Mutational analysis of a minibinder against a DUF1828 domain-containing protein

The target was a DUF1828 domain-containing protein with the sequence: MASNLCMVGNIEHLLVSYHKWLEEKTTWKQLKDWVEITTPYLDCHNDYIQIYLKQQGDSYILTDDSWTIDDLSQFSSLPDSAKWQRFLETTLNGFGVYKNNNAIYVETNQQNFALAKHNLIQAILAVNNFLITND

The starting minibinder had the sequence: LERINDEAVVLRRAIKPELYPLRYALIEASVARIRAAGGSEAEARRVTQAYRDIFRDIYAELDR

The predicted pose of the binder on its target:
Amino acid sequence: MASNLCMVGNIEHLLVSYHKWLEEKTTWKQLKDWVEITTPYLDCHNDYIQIYLKQQGDSYILTDDSWTIDDLSQFSSLPDSAKWQRFLETTLNGFGVYKNNNAIYVETNQQNFALAKHNLIQAILAVNNFLITND
Amino acid sequence: LERINDEAVVLRRAIKPELYPLRYALIEASVARIRAAGGSEAEARRVTQAYRDIFRDIYAELDR
Repeated sequence: MASNLCMVGNIEHLLVSYHKWLEEKTTWKQLKDWVEITTPYLDCHNDYIQIYLKQQGDSYILTDDSWTIDDLSQFSSLPDSAKWQRFLETTLNGFGVYKNNNAIYVETNQQNFALAKHNLIQAILAVNNFLITND
Repeated sequence: LERINDEAVVLRRAIKPELYPLRYALIEASVARIRAAGGSEAEARRVTQAYRDIFRDIYAELDR
């Protein structure tokens, strides 16, 4: 019988506590046509990342409603067009998410919702970091 | 994708950029005062986080 010895004796408890913290810190509010999901992930302003969920038939759409790009555009110009487009192509394709105008979004289903949400948040954070460092 | 036009979302997004310079100025002034008085970096971090938490609460009130 193979066993997984771990030098951190409470590793499983630590992982469970992180999962419970994520659950506790993730909240939602019904808007007119969308559910607003507030997450414990922080943007460059140290504000909670908020995303928006709508059901369309058997599918779900998750989006930042253009906040990420719009927010930083208020403080500085977007980066050089070529550099910006290369970054977007690499990053959004890497996370399997899309852009429409300034909205970052993904379409998913119930089975893949958790991964799609996870990848959308990663993409939002990547775009947020790029914009603050490449004004 | 159509922009979300819910009143609370639109208001919060109009107000956040106006409040960021104020929060940054308050944090900077408070941290500078702590350091000038010989305060620790841990104290400076606590004050920084307190201002961040206060401003998050302001945003939550705008959802009413």

All structures and binding outcomes described here were computed rather than measured.

In the R56Y mutant, predicted recognition of the target was about equal to that of the starting design. R56, in binder helix 2, had hydrogen-bonded to the backbone of target N46 and lain against Y48. The tyrosine gave up that bond but kept Y48 and reached target T38. Elsewhere, binder Q49 gained a hydrogen bond to target Y48, while binder R3 lost its hold on target D65 and S66. Gains and losses may have balanced, and the mutation was not kept.

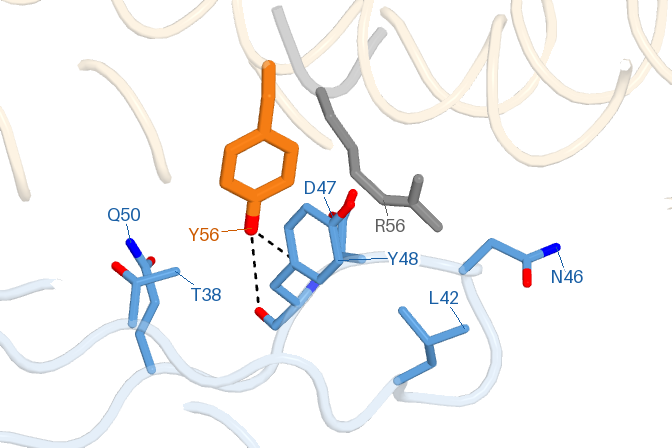
R56Y with target T38, L42, N46, D47, Y48 and Q50, showing the old side chain in gray, the new one in orange and target residues in blue. Only one of the repeated predictions is pictured each time, with dashes for its possible hydrogen bonds; the text goes by what most predictions agree on, which may be fewer bonds.

With E2D, the binder's engagement with the target was predicted to be preserved. Either acid at this position in the N-terminal loop only grazed target D65, so shortening the side chain probably mattered little. E2 was retained.

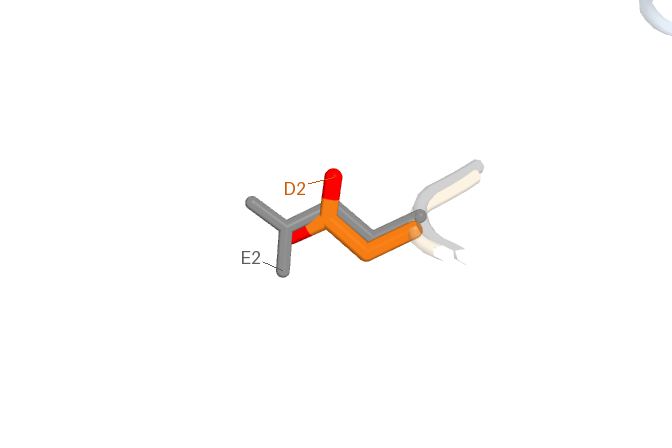
E2D, with no target residue near enough to be drawn.

For this binder, D53N helped predicted binding. D53, in helix 2, had no steady partner on the target, and the asparagine only brushed target N46. Binder Y20 gained contact with target W67 and binder Y24 hydrogen-bonded to the backbone of target C44, although binder R3 and K16 lost contacts. Removing a negative charge may have suited this acidic surface, but the mutated residue's own contact did not explain the gain. This mutant became the best design so far.

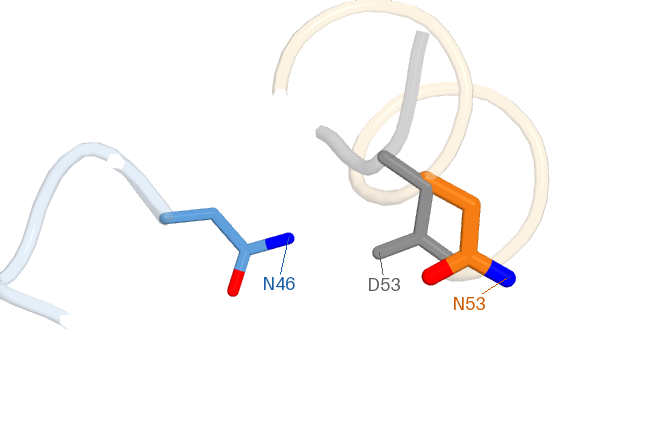
D53N beside target N46, with the previous binder superposed on the new pose.

The model indicated that D6M weakened the interface with the target. D6, in the N-terminal loop, rested against target L31, and methionine kept this contact while extending to K32. The added hydrophobic reach brought no benefit, and the contacts gave no clear reason for the decline.

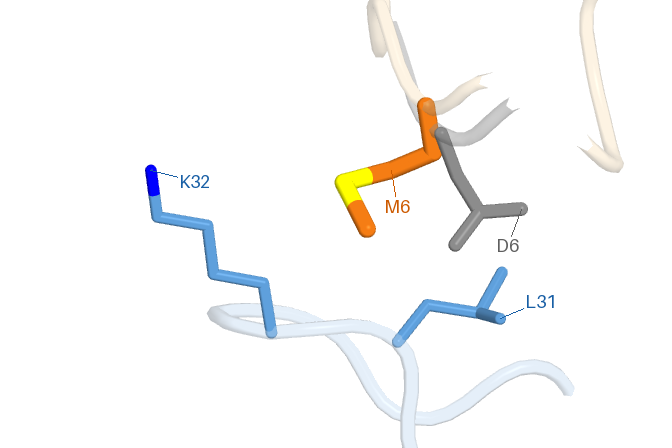
D6M with target L31 and K32.

D6I+R23N strongly disfavored predicted binding, and the mutant could not be placed reliably on the target. Before the change, binder D6 had touched target L31, while R23 in binder helix 1 had lain along target H45 and hydrogen-bonded to its backbone. Asparagine may have been too short to do the same, but its effect could not be separated from that of the isoleucine.

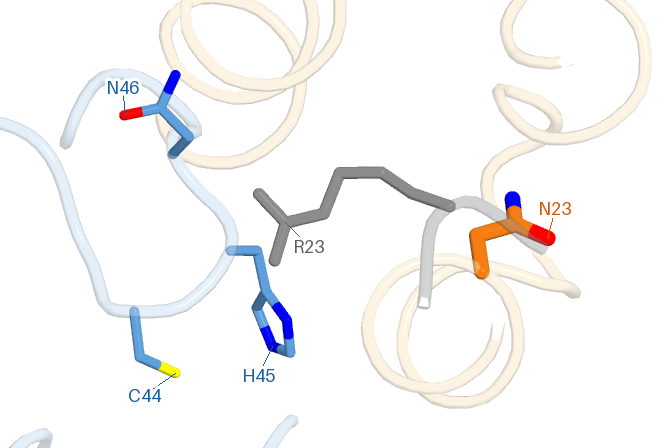
R23N with target C44, H45 and N46, with the mutant superposed on the earlier design's pose.

In the Y20M mutant, predicted recognition was poorer than in the best design so far. Y20, in helix 1, had sat among target H45, D47, W67 and D71 and hydrogen-bonded to D47. Methionine contacted only target H45 and F75. A flexible thioether apparently could not replace the broad ring and hydroxyl in a site with both aromatic and acidic groups.

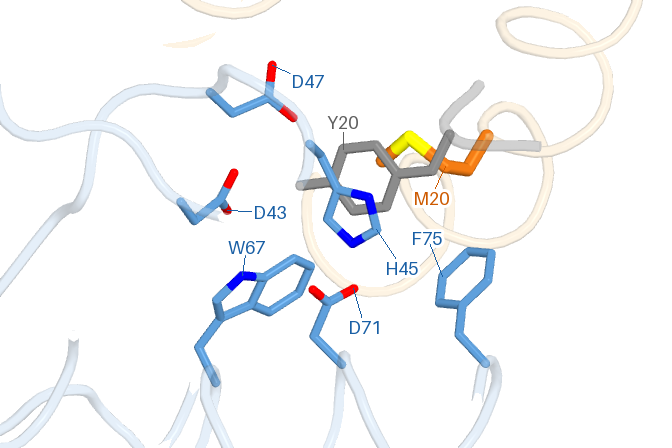
Y20M with target D43, H45, D47, W67, D71 and F75.

With Y20R, engagement with the target was expected to be impaired. The arginine stayed against target H45 and formed salt bridges with D47 and D71, but did not contact W67. Binder P17 also left target W67, and binder K16 lost its salt bridge to target D47. The new charge pairs seemed not to repay the lost aromatic packing, and R20 may have competed with K16 for the same acid.

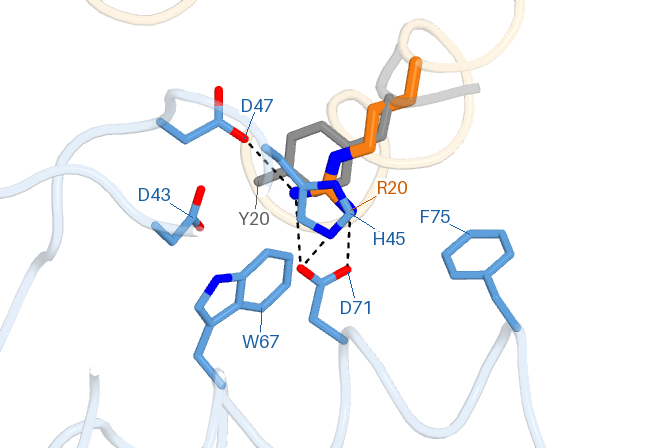
Y20R with target D43, H45, D47, W67, D71 and F75.

V10I+P21K helped binding in the prediction. Both positions lay in helix 1, and neither valine nor isoleucine at position 10 made steady contact with the target. P21 had only skimmed target F75, whereas lysine packed against it, presumably through its methylene chain. Replacing proline could also have favored the helix, although neither mutation was tested alone. Both were carried forward with D53N.

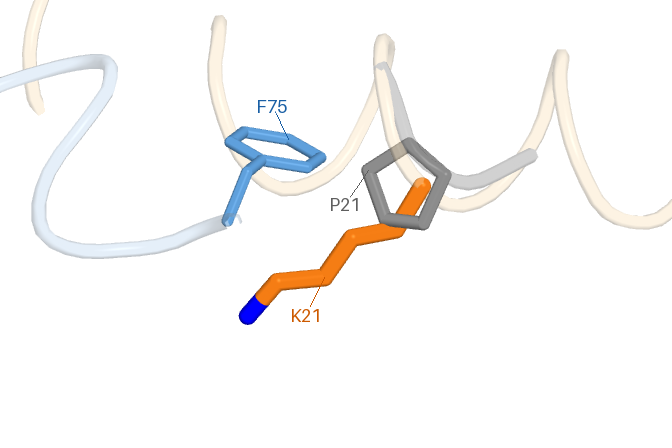
P21K beside target F75.

According to the model, K16N greatly weakened the interface, leaving no dependable bound arrangement. K16, in helix 1, had lain against target D47 and formed a salt bridge with it. Asparagine has neither the reach nor the charge of lysine, which suggested that this pairing helped to anchor the helix.

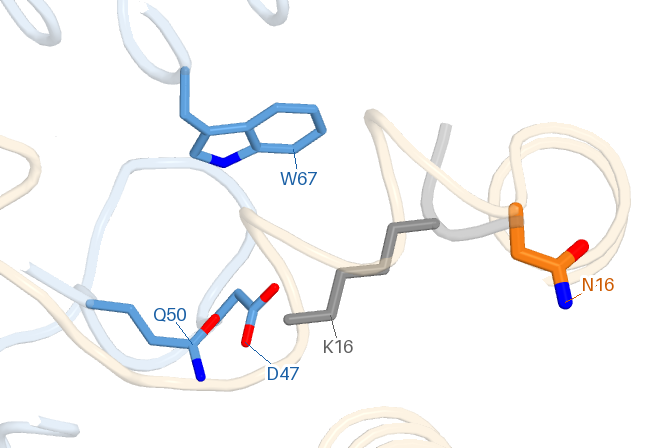
K16N with target D47, Q50 and W67, with the mutant superposed on the earlier design's pose.

Y20R, now made in the design carrying V10I+P21K, strongly disfavored predicted binding. Here the tyrosine had also reached target F75. Arginine again paired with target D47 and D71, but gave up W67 and F75, and binder P17, K21 and R23 lost their packing against target W67, F75 and H45, respectively. The penalty may have been larger this time because there was a more extensive cluster to disrupt.

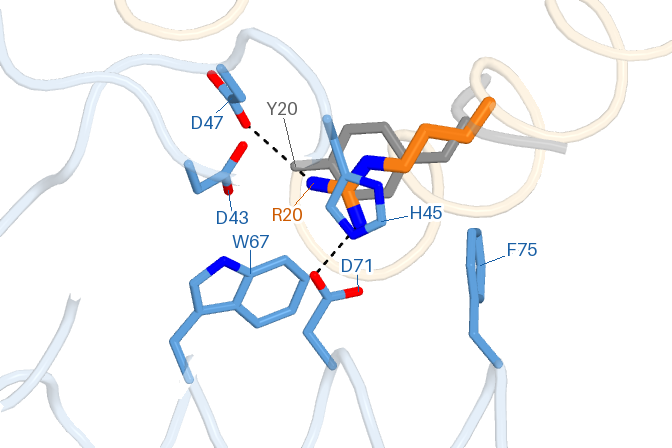
Y20R among target D43, H45, D47, W67, D71 and F75.

In the R64Q mutant, computed recognition matched that of the best design so far. The binder's last residue made only glancing contact with target K29 as either arginine or glutamine, so its charge appeared unimportant. The mutation was not adopted.

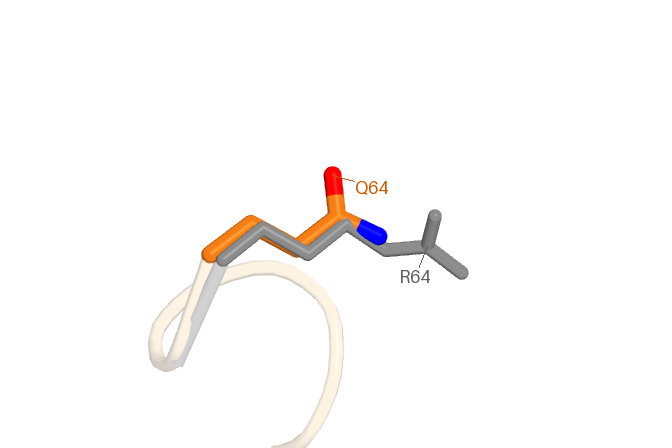
R64Q, with no target residue close enough to be shown.

With D6S+Y20R, engagement was predicted to be severely impaired, and no reliable complex emerged. The pair replaced both the loop aspartate next to target L31 and the tyrosine bridging target H45, D47, W67, D71 and F75. Y20R alone had already been very damaging in this background, so the contribution of serine remained unknown.

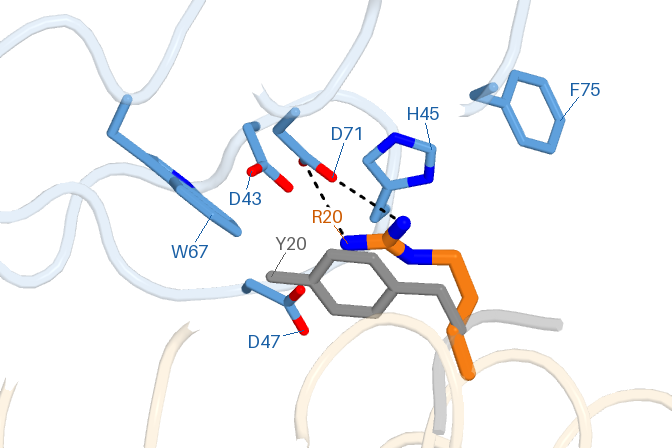
The Y20R site of D6S+Y20R, with target D43, H45, D47, W67, D71 and F75.

For this binder, Y20R+D63R greatly hindered predicted binding. D63, near the end of helix 2, had hydrogen-bonded through its backbone to target K29 while lying close to the like charge of target D47. R63 kept the bond and removed that apparent repulsion. R20 again formed salt bridges with target D47 and D71, but binder P17 lost target W67, and binder K21 and Y24 lost target F75. Reversing the charge at position 63 thus did not rescue Y20R.

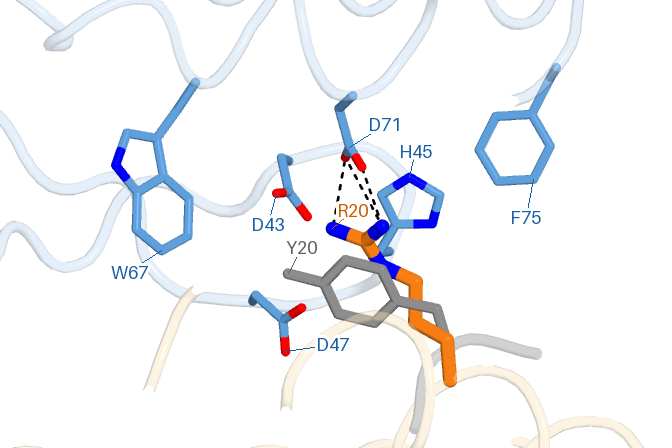
The Y20R site of Y20R+D63R, with target D43, H45, D47, W67, D71 and F75.

Modelling indicated that D6L weakened the interface. Like methionine, leucine added target K32 to the existing L31 contact, while binder R3 lost target S66 and binder Y24 lost target F75. Together, the two mutants suggested that a larger hydrophobic side chain was poorly suited to this loop position.

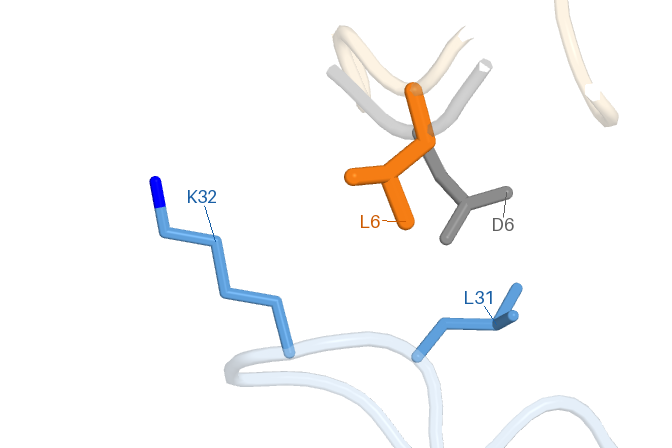
D6L with target L31 and K32.

D63Q strongly disfavored computed binding. Glutamine kept the backbone hydrogen bond to target K29 and added a hydrogen bond to Q50, a locally attractive exchange. In helix 1, however, binder P17 and Y20 lost target W67, and binder R13 no longer packed against target D65. The change in helix 2 may have shifted the binder at the expense of these contacts.

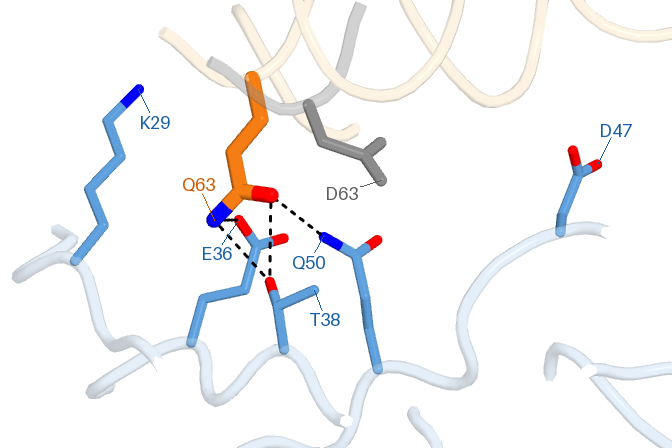
D63Q with target K29, E36, T38, D47 and Q50.

In the D63H mutant, predicted recognition was far poorer than in the best design so far. The backbone bond to target K29 survived again, but binder P17 and Y20 parted from target W67, and P17 also lost target Q74. Every replacement tried at position 63 was larger than aspartate and lacked its negative charge, so either size or charge could have mattered for seating the binder.

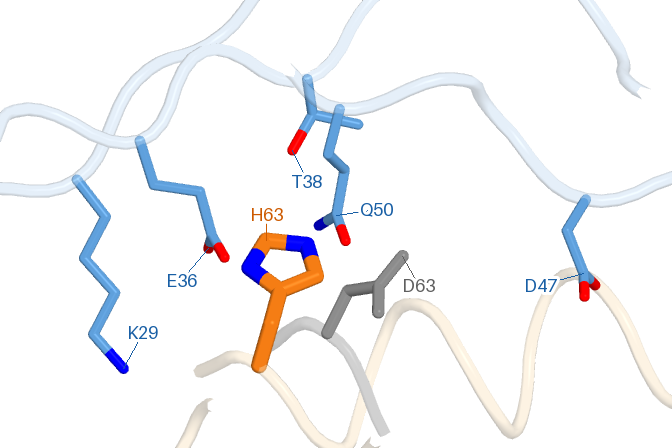
D63H with target K29, E36, T38, D47 and Q50.

With D6N, engagement was expected to be preserved. Asparagine rested on target L31 as aspartate had, and binder R12 gained a hydrogen bond to target Q50. Set against methionine and leucine, this suggested that a compact polar side chain mattered more here than a negative charge. D6 stayed in the design.

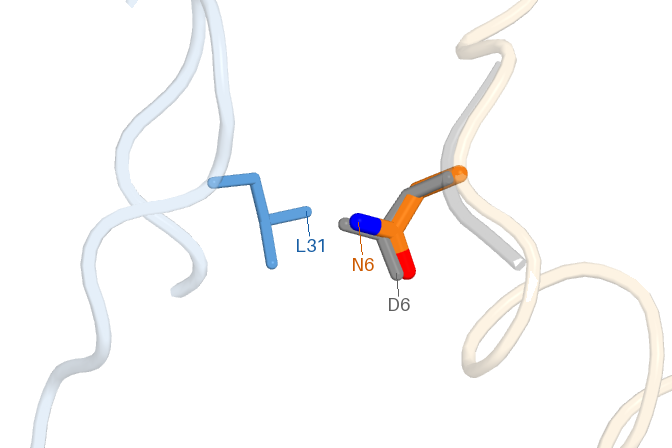
D6N beside target L31.

For this binder, R23M helped predicted binding. Methionine kept the packing of helix 1 against target H45 but gave up the arginine's hydrogen bond to that residue's backbone. Binder R52 meanwhile traded a hydrogen bond with target N46 for one with the backbone of target C44. A long side chain lying along the histidine appeared to be enough without the charge, consistent with the possibility that asparagine had been too short. R23M was carried forward.

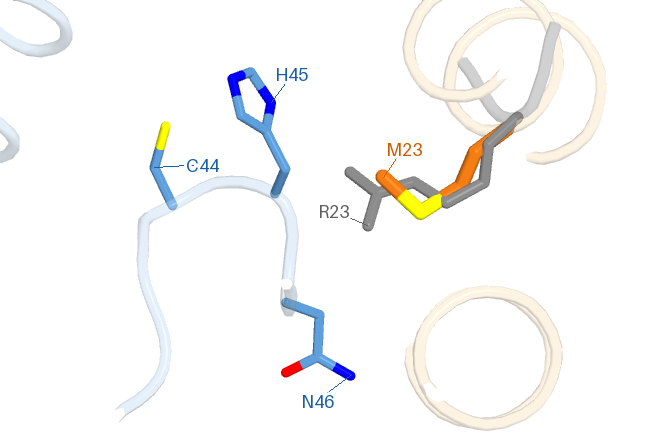
R23M with target C44, H45 and N46.

The model indicated that L1V+R56V weakened the interface. At the binder's N-terminus, valine kept target T63 and Y105 and added W34, but lost the backbone hydrogen bond to target N100. In helix 2, R56 had spanned target L42, N46 and Y48, whereas valine reached only Y48. Either shortening could have caused the decline, and neither was kept.

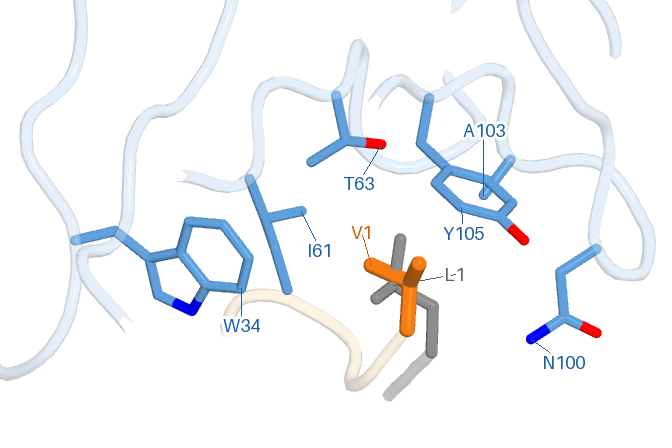
L1V with target W34, I61, T63, N100, A103 and Y105.

The best design overall carried V10I+P21K+R23M+D53N. Its interface was modelled with confidence, and its predicted binding was far better than that of the starting design.

Its sequence was: LERINDEAVILRRAIKPELYKLMYALIEASVARIRAAGGSEAEARRVTQAYRNIFRDIYAELDR

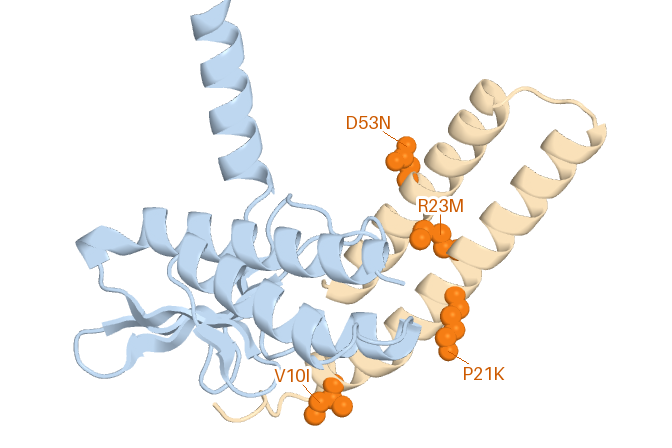
The whole final complex, with the target in pale blue, the binder in pale orange and side chains that differ from the start as orange spheres.

Overall, the predictions favored a binder whose first helix covered target H45, W67 and F75 while satisfying the neighboring D47. The clearest preferences were for tyrosine at binder position 20, which supplied both a ring and a hydrogen bond, and lysine at position 16, which paired with target D47. Around them, binder P17 lay against target W67, M23 and Y24 against target H45, and K21 and Y24 against target F75. Methionine was preferred to arginine at position 23 and neutral asparagine to aspartate at position 53, while I10 and K21 were supported only as a pair. Binder I4 packed against target W34 and Y52, and binder R3, R12 and R13 paired with target D70, E36 and D65, respectively, although these positions were never varied.

The predictions also favored keeping aspartate at binder position 63 and aspartate or asparagine at position 6, and they tolerated E2D, R56Y and R64Q. They disfavored methionine or arginine at position 20, asparagine at 16, larger hydrophobic residues at 6, glutamine or histidine at 63, and shortening positions 1 and 56 together. New salt bridges or hydrogen bonds did not improve predicted binding when they came with the loss of P17 and Y20 packing against target W67.